User: The target is an HMA domain-containing protein from an unclassified Bacillus.

Target sequence: MQTAAISLKHVITESSIQNLEKYLSGQEGIERALLDIKKGEMIINYNNEVITLSQILSLIEHQGLCIS

Starting antibody Fv, numbered sequentially along each chain: VH: EVQLVESGGGLVQPGGSLRLSCAASGYEFNNRAINWVRQAPGKGLEWMGWIRPSSGKTIYADSVKGRFTFSLDTSKSTAYLQMNSLRAEDTAVYYCARKSRGYVFAYWGQGTLVTVSS VL: DIQMTQSPSSLSASVGDRVTITCKASQNVGSDLAWYQQKPGKAPKALIYSANKLQSGVPYRFSGSGSGTDFTLTISSLQPEDFATYYCQQQLPTPYTFGQGTKVEIK

Folding the sequences together gives this model.
């Protein structure tokens, strides 16, 4: 299990955050995805034997978000 | 050696129910999701969803939500697919499959045929 | 949902021919594209993952290329055991979707 902290470039609405968290945690290999609103960081717990960090970053970008 | 073995297929009438089994061996059952994939006769492959043994979390494809349920017996390293309200378009070979490194379905069972016909 | 479209739907070829199958994704999938081989009555067998990486035990005559939306599976010199149906599959995100298949038949 690995943990990544991914900085997001822009503040998004609370409903958009919840949708992103649900979307990410719905992927095989991602155990948990939570946004730390104060830091603007997505904290992701994932199994790197199943899904790579570059795949996770790609998922975030495909949802229209910019990563710092 | 990783093995997945499906069972429980057969002939069922429309509106009926059937439970399929996927017995897994050769790896730590809790380490990987079991995915269900079906293939209608002469057609392509359709992913139906997955269940994660470590948590029991499920994700369903829209086509089967509400009618099909995934479950587990971790003491037997077995996943189950409960199918309810079956329709003719559910006629297919049903596979369980597991991903390997590289996020690819490298392990499949032999498949079990479900025929929904009056 | 991401739709995967394969071309051609079928082809006829001879042993020794170079065979090319294409797959188009309705959205950018980066390199997250797999190829499978399936023979009648059998489960699919993984050939390629991450667009161009060869699965263990798969002969080097199989290769994959492409990124984004356009992908190609190539068999450099077709062998008798390669007559089968081939499927592409986008590996991320859910729902995982497959192309409709390309049947490779003996000419």
């Amino acid at each position: 299990m690995q943990t990544a902290a991914i900085s997001l470039k822009h503040v998004i609405t609370e409903s958009s955050i919840q949708n992103l968290e649900k979307y990410l945690s719905g992927q095989e290999g991602i155990e948990r995805a939570l946004l730390d609103i104060k830091k603007g960081e997505m904290i992701i717990n994932y199994n790197n034997e199943v899904i790579t960090l570059s795949q996770i970053l790609s998922l975030i970008e495909h949802q229209g978000l910019c990563i710092s | 050696e990783v093995q997945l073995v499906e069972s429980g297929g057969g002939l069922v009438q429309p509106g009926g129910s059937l439970r399929l089994s996927c017995a897994a061996s050769g790896y730590e059952f809790n380490n990987r999701a079991i995915n269900w994939v079906r293939q209608a006769p002469g057609k392509g492959l359709e992913w139906m969803g997955w269940i994660r043994p470590s948590s029991g979390k499920t994700i369903y494809a829209d086509s089967v939500k509400g009618r099909f349920t995934f479950s587990l017996d971790t003491s037997k390293s077995t996943a189950y697919l409960q199918m309810n309200s079956l329709r003719a378009e559910d006629t297919a070979v049903y596979y369980c499959a597991r991903k390997s490194r590289g996020y690819v379905f490298a392990y499949w069972g032999q498949g079990t045929l479900v025929t929904v016909s009056s | 949902d991401i739709q995967m479209t394969q071309s051609p739907s079928s082809l006829s070829a001879s042993v020794g021919d170079r065979v090319t199958i294409t797959c188009k994704a309705s959205q950018n999938v980066g390199s997250d594209l797999a190829w499978y081989q399936q023979k009648p009555g059998k489960a699919p067998k993984a050939l390629i993952y991450s667009a161009n990486k060869l699965q263990s035990g798969v002969p080097y005559r199989f290769s994959g290329s492409g990124s984004g939306t356009d992908f190609t599976l190539t068999i450099s010199s077709l062998q008798p055991e390669d007559f089968a149906t081939y499927y592409c599959q986008q590996q991320l995100p859910t729902p995982y979707t497959f192309g409709q298949g390309t049947k490779v038949e003996i000419k």

Reply: All structures and binding effects discussed here are computed predictions, and none has been measured.

User: I'll mark antibody residues HC or LC, for heavy or light chain, and leave target residues unmarked. The first candidate is HC P53->A/LC T94->Q. HC P53, in CDR-H2, has no stable contact, while the backbone of LC T94, in CDR-L3, hydrogen-bonds to Q27. Where does it land relative to the start?

Reply: Above it in the predictions, so it becomes the current lead. LC Q94 packs against Q27 and hydrogen-bonds to the G26 backbone, and HC R101 and HC Y103 gain backbone pairing with E49 and V50. Glutamine's longer reach may help, though HC A53, still out of contact, could contribute by relaxing its loop.

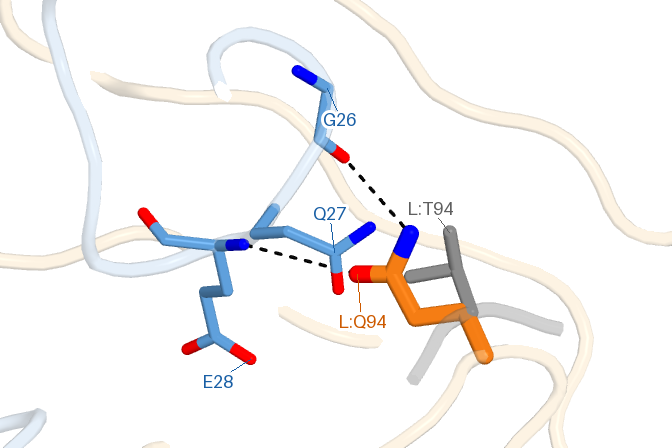
LC T94->Q beside target G26, Q27 and E28, with the old side chain gray, the new one orange and the target blue. Only one of the repeated predictions is pictured each time, with dashes for its possible hydrogen bonds; the text counts only contacts that most of the models share.

User: Next is LC L92->P/LC P93->V in CDR-L3. LC L92 rests against Q55 and L59 on a target helix, and LC P93 against H62. What is the consequence for binding?

Reply: Predicted binding is sharply reduced. No reliable pose emerges, so there are no contacts to interpret. Shifting the proline one position may reshape the loop, but either change could be responsible.

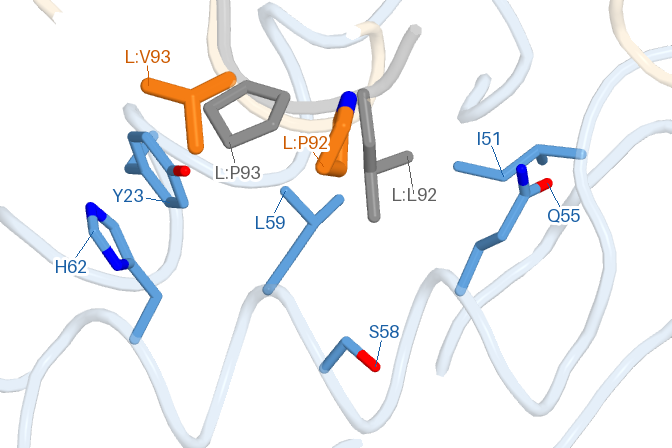
LC L92->P/LC P93->V with target Q55, L59 and H62.

User: Consider HC R52->W/LC L92->E. HC R52, in CDR-H2, hydrogen-bonds to the backbone of Q27, E28 and I30 and lies against E31. LC L92 touches Q55 and L59. Any binding benefit?

Reply: None; the pair is a large predicted liability, and the complex cannot be placed with confidence. Tryptophan may be too bulky against the target backbone, and glutamate would put a charge beside nonpolar L59.

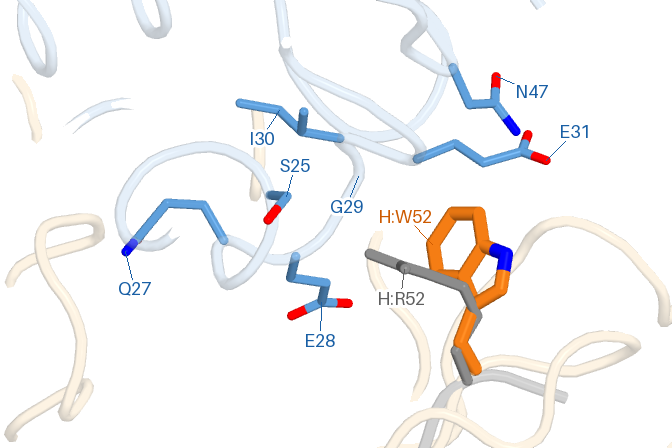
HC R52->W near target Q27, E28, I30 and E31.

User: Now LC G30->K/LC L92->P. LC G30, in CDR-L1, makes no lasting contact, and LC L92 still meets Q55 and L59. How is affinity affected?

Reply: Predicted affinity increases, and both changes enter the current lead. LC K30 reaches S58 and forms a salt bridge with E61, while LC P92 keeps the leucine's partners. LC D32 loses its bond to Q55, but the lysine's new hold on the helix plausibly outweighs that. Since proline is tolerated here, the earlier setback probably involved LC P93->V, alone or in combination.

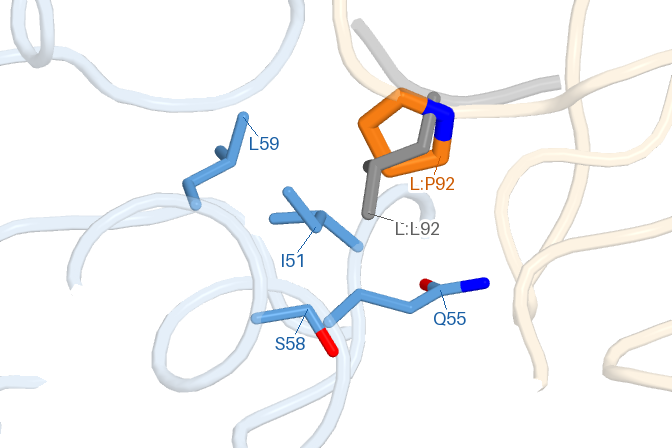
LC L92->P facing target I51, Q55, S58 and L59.

User: Take HC Y103->Q/LC K30->R. HC Y103, in CDR-H3, packs against the loop residues E28, V50 and I51 and bonds to the E28 and V50 backbones. LC K30 contacts S58 and E61. How does recognition change?

Reply: It worsens in the model. HC Q103 keeps touching V50 and bonds to Q55, but gives up E28 and I51. LC R30 bonds to S58 without the E61 salt bridge. Glutamine probably cannot replace a broad ring spanning both target loops, although arginine may share the blame.

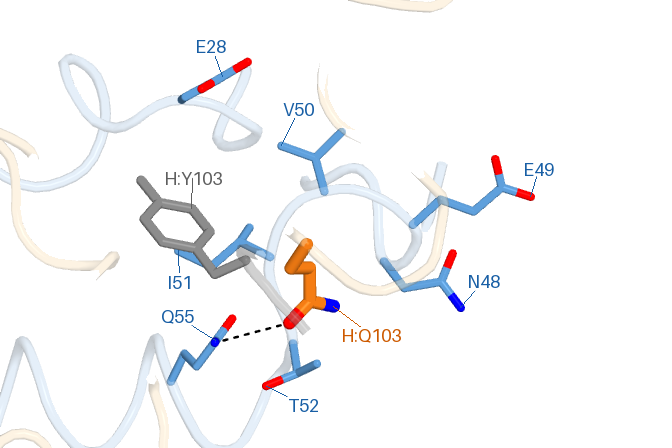
HC Y103->Q among target E28, V50, I51 and Q55.

User: What about HC N31->S/HC R52->H? HC N31, in CDR-H1, bonds through its backbone to N47, and HC R52 now bonds to the backbone of S25, Q27 and I30. Where does this fall against the current lead?

Reply: Far below it, as computed. HC S31 only grazes N47, HC H52 has no stable partner, and HC R101 loses its bonds to N48 and E49. The combined loosening around both target loops may explain the drop.

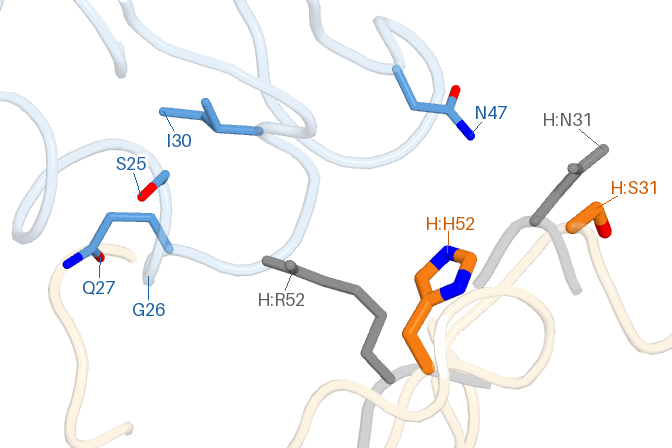
HC R52->H/HC N31->S with target S25, Q27, I30 and N47.

User: Another candidate is HC A33->Y/LC D32->G. HC A33, in CDR-H1, sits against E28, and LC D32, in CDR-L1, hydrogen-bonds to S58. What happens to binding?

Reply: It is predicted to be much weaker. HC Y33 touches E28, G29 and V50 and bonds to G29 and E31, but LC G32 loses S58, and CDR-H3 loses contacts with N48 and V50. The large ring may crowd its neighbours despite its own added contacts, and glycine's lost bond may also matter.

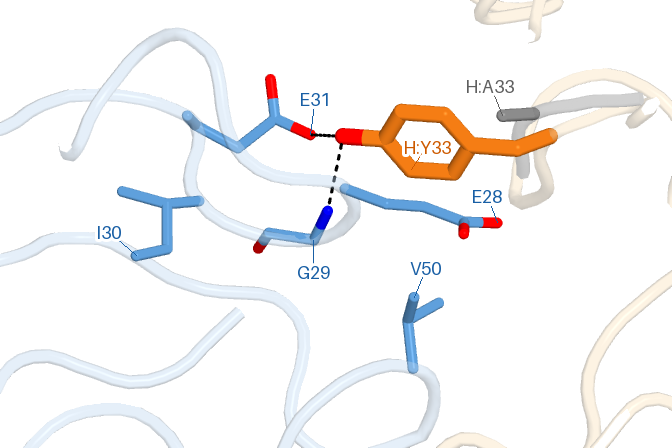
HC A33->Y beside target E28, G29, E31 and V50.

User: Is there any gain from HC S55->N/LC P93->S? HC S55, in CDR-H2, has no regular partner, and LC P93 leans on H62.

Reply: No, the prediction is a heavy loss. Neither new residue engages the target, and HC R101 loses N48, E49 and T52. Serine lacks proline's rigidity and nonpolar ring, so CDR-L3 may sit less well against the helix.

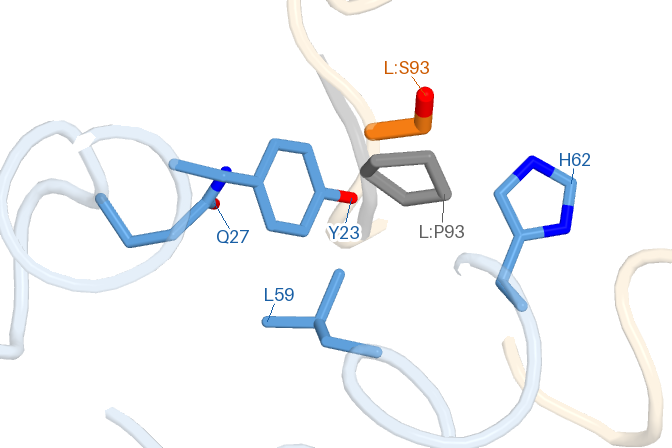
LC P93->S near target Y23, Q27, L59 and H62.

User: Evaluate HC K57->T/LC K30->G for affinity. HC K57, in CDR-H2, just brushes S25 and G26, while LC K30 lies along S58 and pairs with E61.

Reply: Computed affinity decreases steeply. Both positions end up out of contact, and LC D32 loses its bond to S58. This fits the idea that LC position 30 needs a side chain that reaches the helix, though the threonine's effect is not separated.

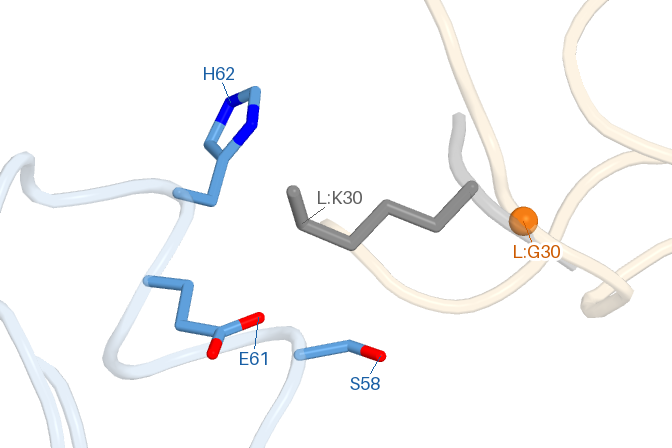
LC K30->G opposite target S58, E61 and H62.

User: Then there is HC N35->T/HC Y103->K. HC N35, in CDR-H1, hydrogen-bonds to E28, and HC Y103 spans E28, V50 and I51. What does that do to recognition?

Reply: Predicted recognition deteriorates badly, with no dependable pose. Both original residues hold E28, so its surroundings are probably disrupted: threonine may not reach it, and lysine offers no flat face for V50 and I51.

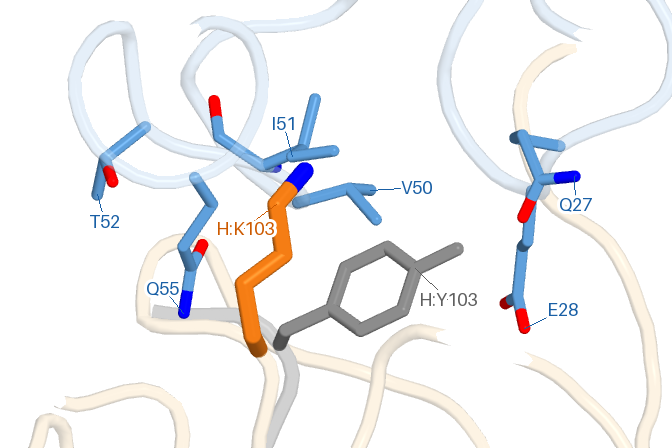
HC Y103->K laid onto the earlier design's pose, with target E28, V50 and I51.

User: How does HC N31->Q/LC D32->N compare with the current lead? These residues hydrogen-bond to N47 and S58, respectively.

Reply: It is predicted to fall below it. LC N32 preserves the S58 bond, but HC Q31 merely skims N47 and E49, and CDR-H3 loses packing against E49, V50 and T52. As with serine at HC position 31, the N47 bond disappears, hinting that asparagine helps position that backbone. Losing the aspartate's charge could count too.

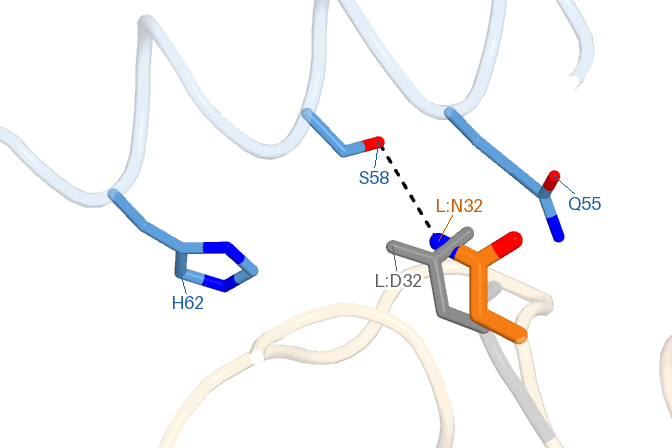
LC D32->N beside target Q55, S58 and H62.

User: Summarise the effect on binding of HC A33->R/HC S100->Q. HC A33 lies against E28, and HC S100, in CDR-H3, only lightly touches E49 and V50.

Reply: Modelled binding is greatly reduced, and no trustworthy pose results. Arginine might seem a natural partner for E28, but both changes add bulk. Together with the tyrosine candidate, this suggests little room at HC position 33.

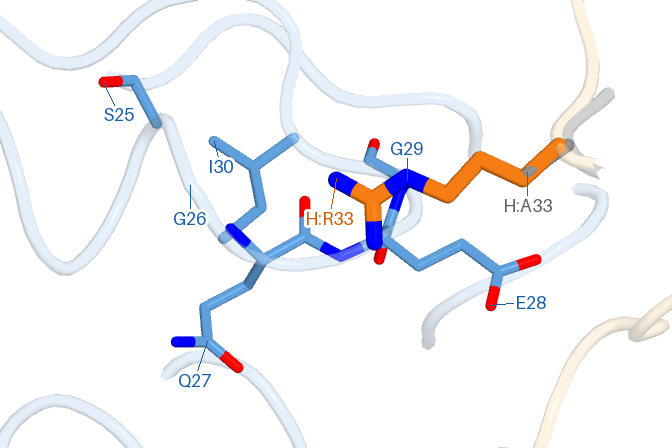
HC A33->R laid onto the earlier design's pose, near target Q27, E28 and G29.

User: Does LC K30->Y/LC Q94->T bring any benefit? LC K30 meets S58 and E61, and LC Q94 bonds to the G26 backbone.

Reply: The predictions show no real benefit or harm, so the current lead stays. LC Y30 packs against S58 and H62, and LC T94 restores the original bond to Q27. Aromatic packing may substitute for the salt bridge, or the changes may offset each other.

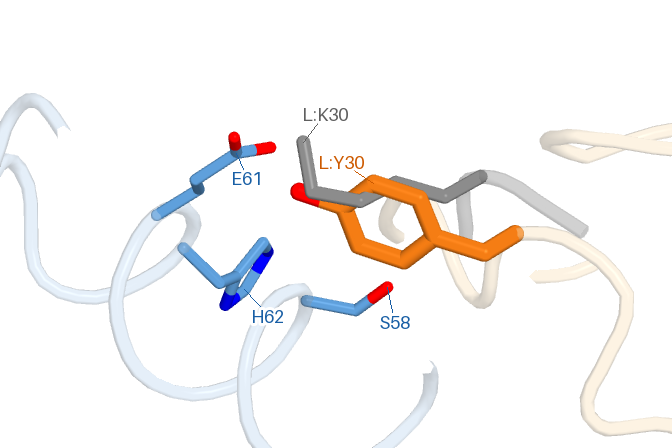
LC K30->Y alongside target S58, E61 and H62.

User: What is the effect on affinity of LC P93->L/LC Y96->F? Both are in CDR-L3, where LC P93 contacts H62 and LC Y96 is marginally in touch with E28.

Reply: Predicted affinity drops a long way. LC L93 touches both L59 and H62, but LC F96 leaves E28, and LC S50 loses a bond to Q55. Proline's control of loop shape may matter more than extra packing. Phenylalanine also lacks the hydroxyl that lets tyrosine bond to E28 in several other candidates.

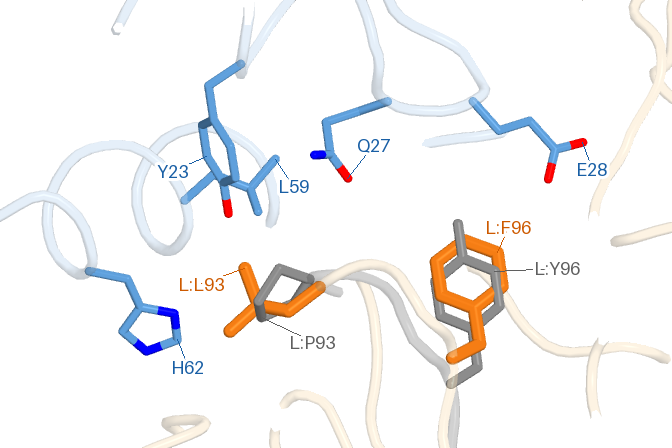
LC P93->L/LC Y96->F with target E28, L59 and H62.

User: How does HC R32->H/HC R52->S alter recognition? HC R32, in CDR-H1, forms a salt bridge with E49 and packs against V50. HC R52 bonds to the backbone of S25, Q27 and I30.

Reply: Recognition is predicted to improve, making this the current lead. HC H32 hydrogen-bonds to E49, and HC S52 makes no stable contact. Meanwhile HC S54 bonds to E31 on the target's strand, HC K57 settles against G26, and LC Y96 bonds to E28. The arginine at HC position 52 is therefore dispensable in this pairing. Small serine may let CDR-H2 approach in a way that tryptophan and histidine do not, though HC H32 could also drive the gain.

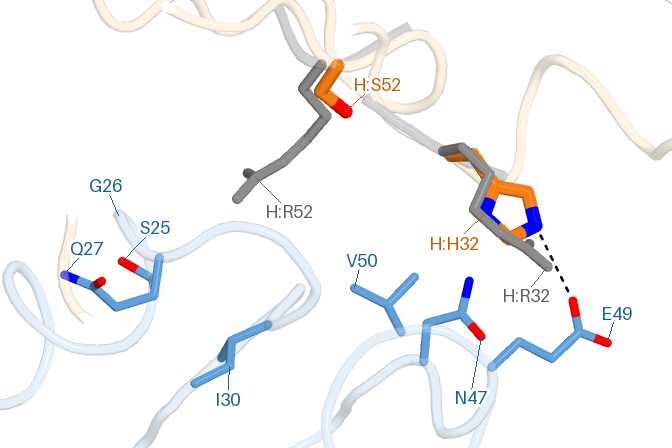
HC R32->H/HC R52->S with target S25, Q27, I30, E49 and V50.

User: Where does HC G102->A/LC Y96->W land? The backbone of HC G102, in CDR-H3, bonds to V50 and Q55, and LC Y96 now bonds to E28.

Reply: Far below the current lead in the predictions. HC A102 retains the backbone bonds, while LC W96 packs against E28 without bonding to it, and LC D32 loses its S58 bond. The missing hydroxyl is a plausible cause, as with phenylalanine, but the contacts do not fully explain so large a drop.

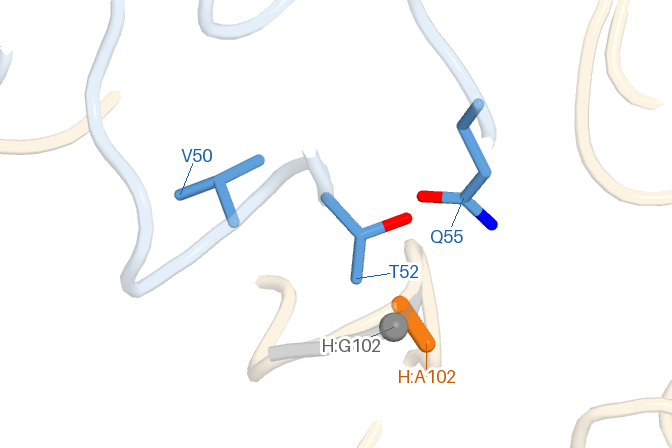
HC G102->A next to target V50, T52 and Q55.

User: Which design is best overall?

Reply: The one carrying HC R32->H/HC R52->S/HC P53->A/LC G30->K/LC L92->P/LC T94->Q. It is predicted to bind far better than the start, with a confidently modelled interface.

Its sequence: VH: EVQLVESGGGLVQPGGSLRLSCAASGYEFNNHAINWVRQAPGKGLEWMGWISASSGKTIYADSVKGRFTFSLDTSKSTAYLQMNSLRAEDTAVYYCARKSRGYVFAYWGQGTLVTVSS VL: DIQMTQSPSSLSASVGDRVTITCKASQNVKSDLAWYQQKPGKAPKALIYSANKLQSGVPYRFSGSGSGTDFTLTISSLQPEDFATYYCQQQPPQPYTFGQGTKVEIK

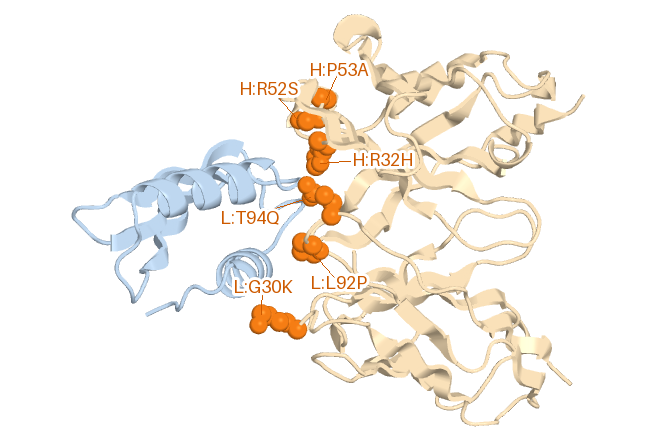
The whole final complex, with the target pale blue, the binder pale orange and the side chains that differ from the start as orange spheres.

User: What does this target want from a binder?

Reply: The predictions favor surrounding E28 with hydrogen-bond donors at HC N35 and LC Y96, a positive charge at HC K99, and packing from HC W50 and a small HC A33. They favor the aromatic HC Y103 across E28, V50 and I51, with the CDR-H3 backbone pairing along E49 and V50. Polar contacts line the edges: HC N31 with N47, HC H32 with E49, HC S54 with E31 and LC Q94 with G26.

On the helix, they favor LC P92 and LC P93 against L59, LC D32 bonding to S58, and lysine or perhaps tyrosine at LC position 30. Reach seems to matter more there than charge, since the final model lacks the E61 salt bridge.

They disfavor bulk at HC position 33, rings at HC position 52, and replacing HC N31, HC Y103, LC D32, LC P93 or LC Y96. Every candidate combines two changes, so these preferences for individual positions remain inferences.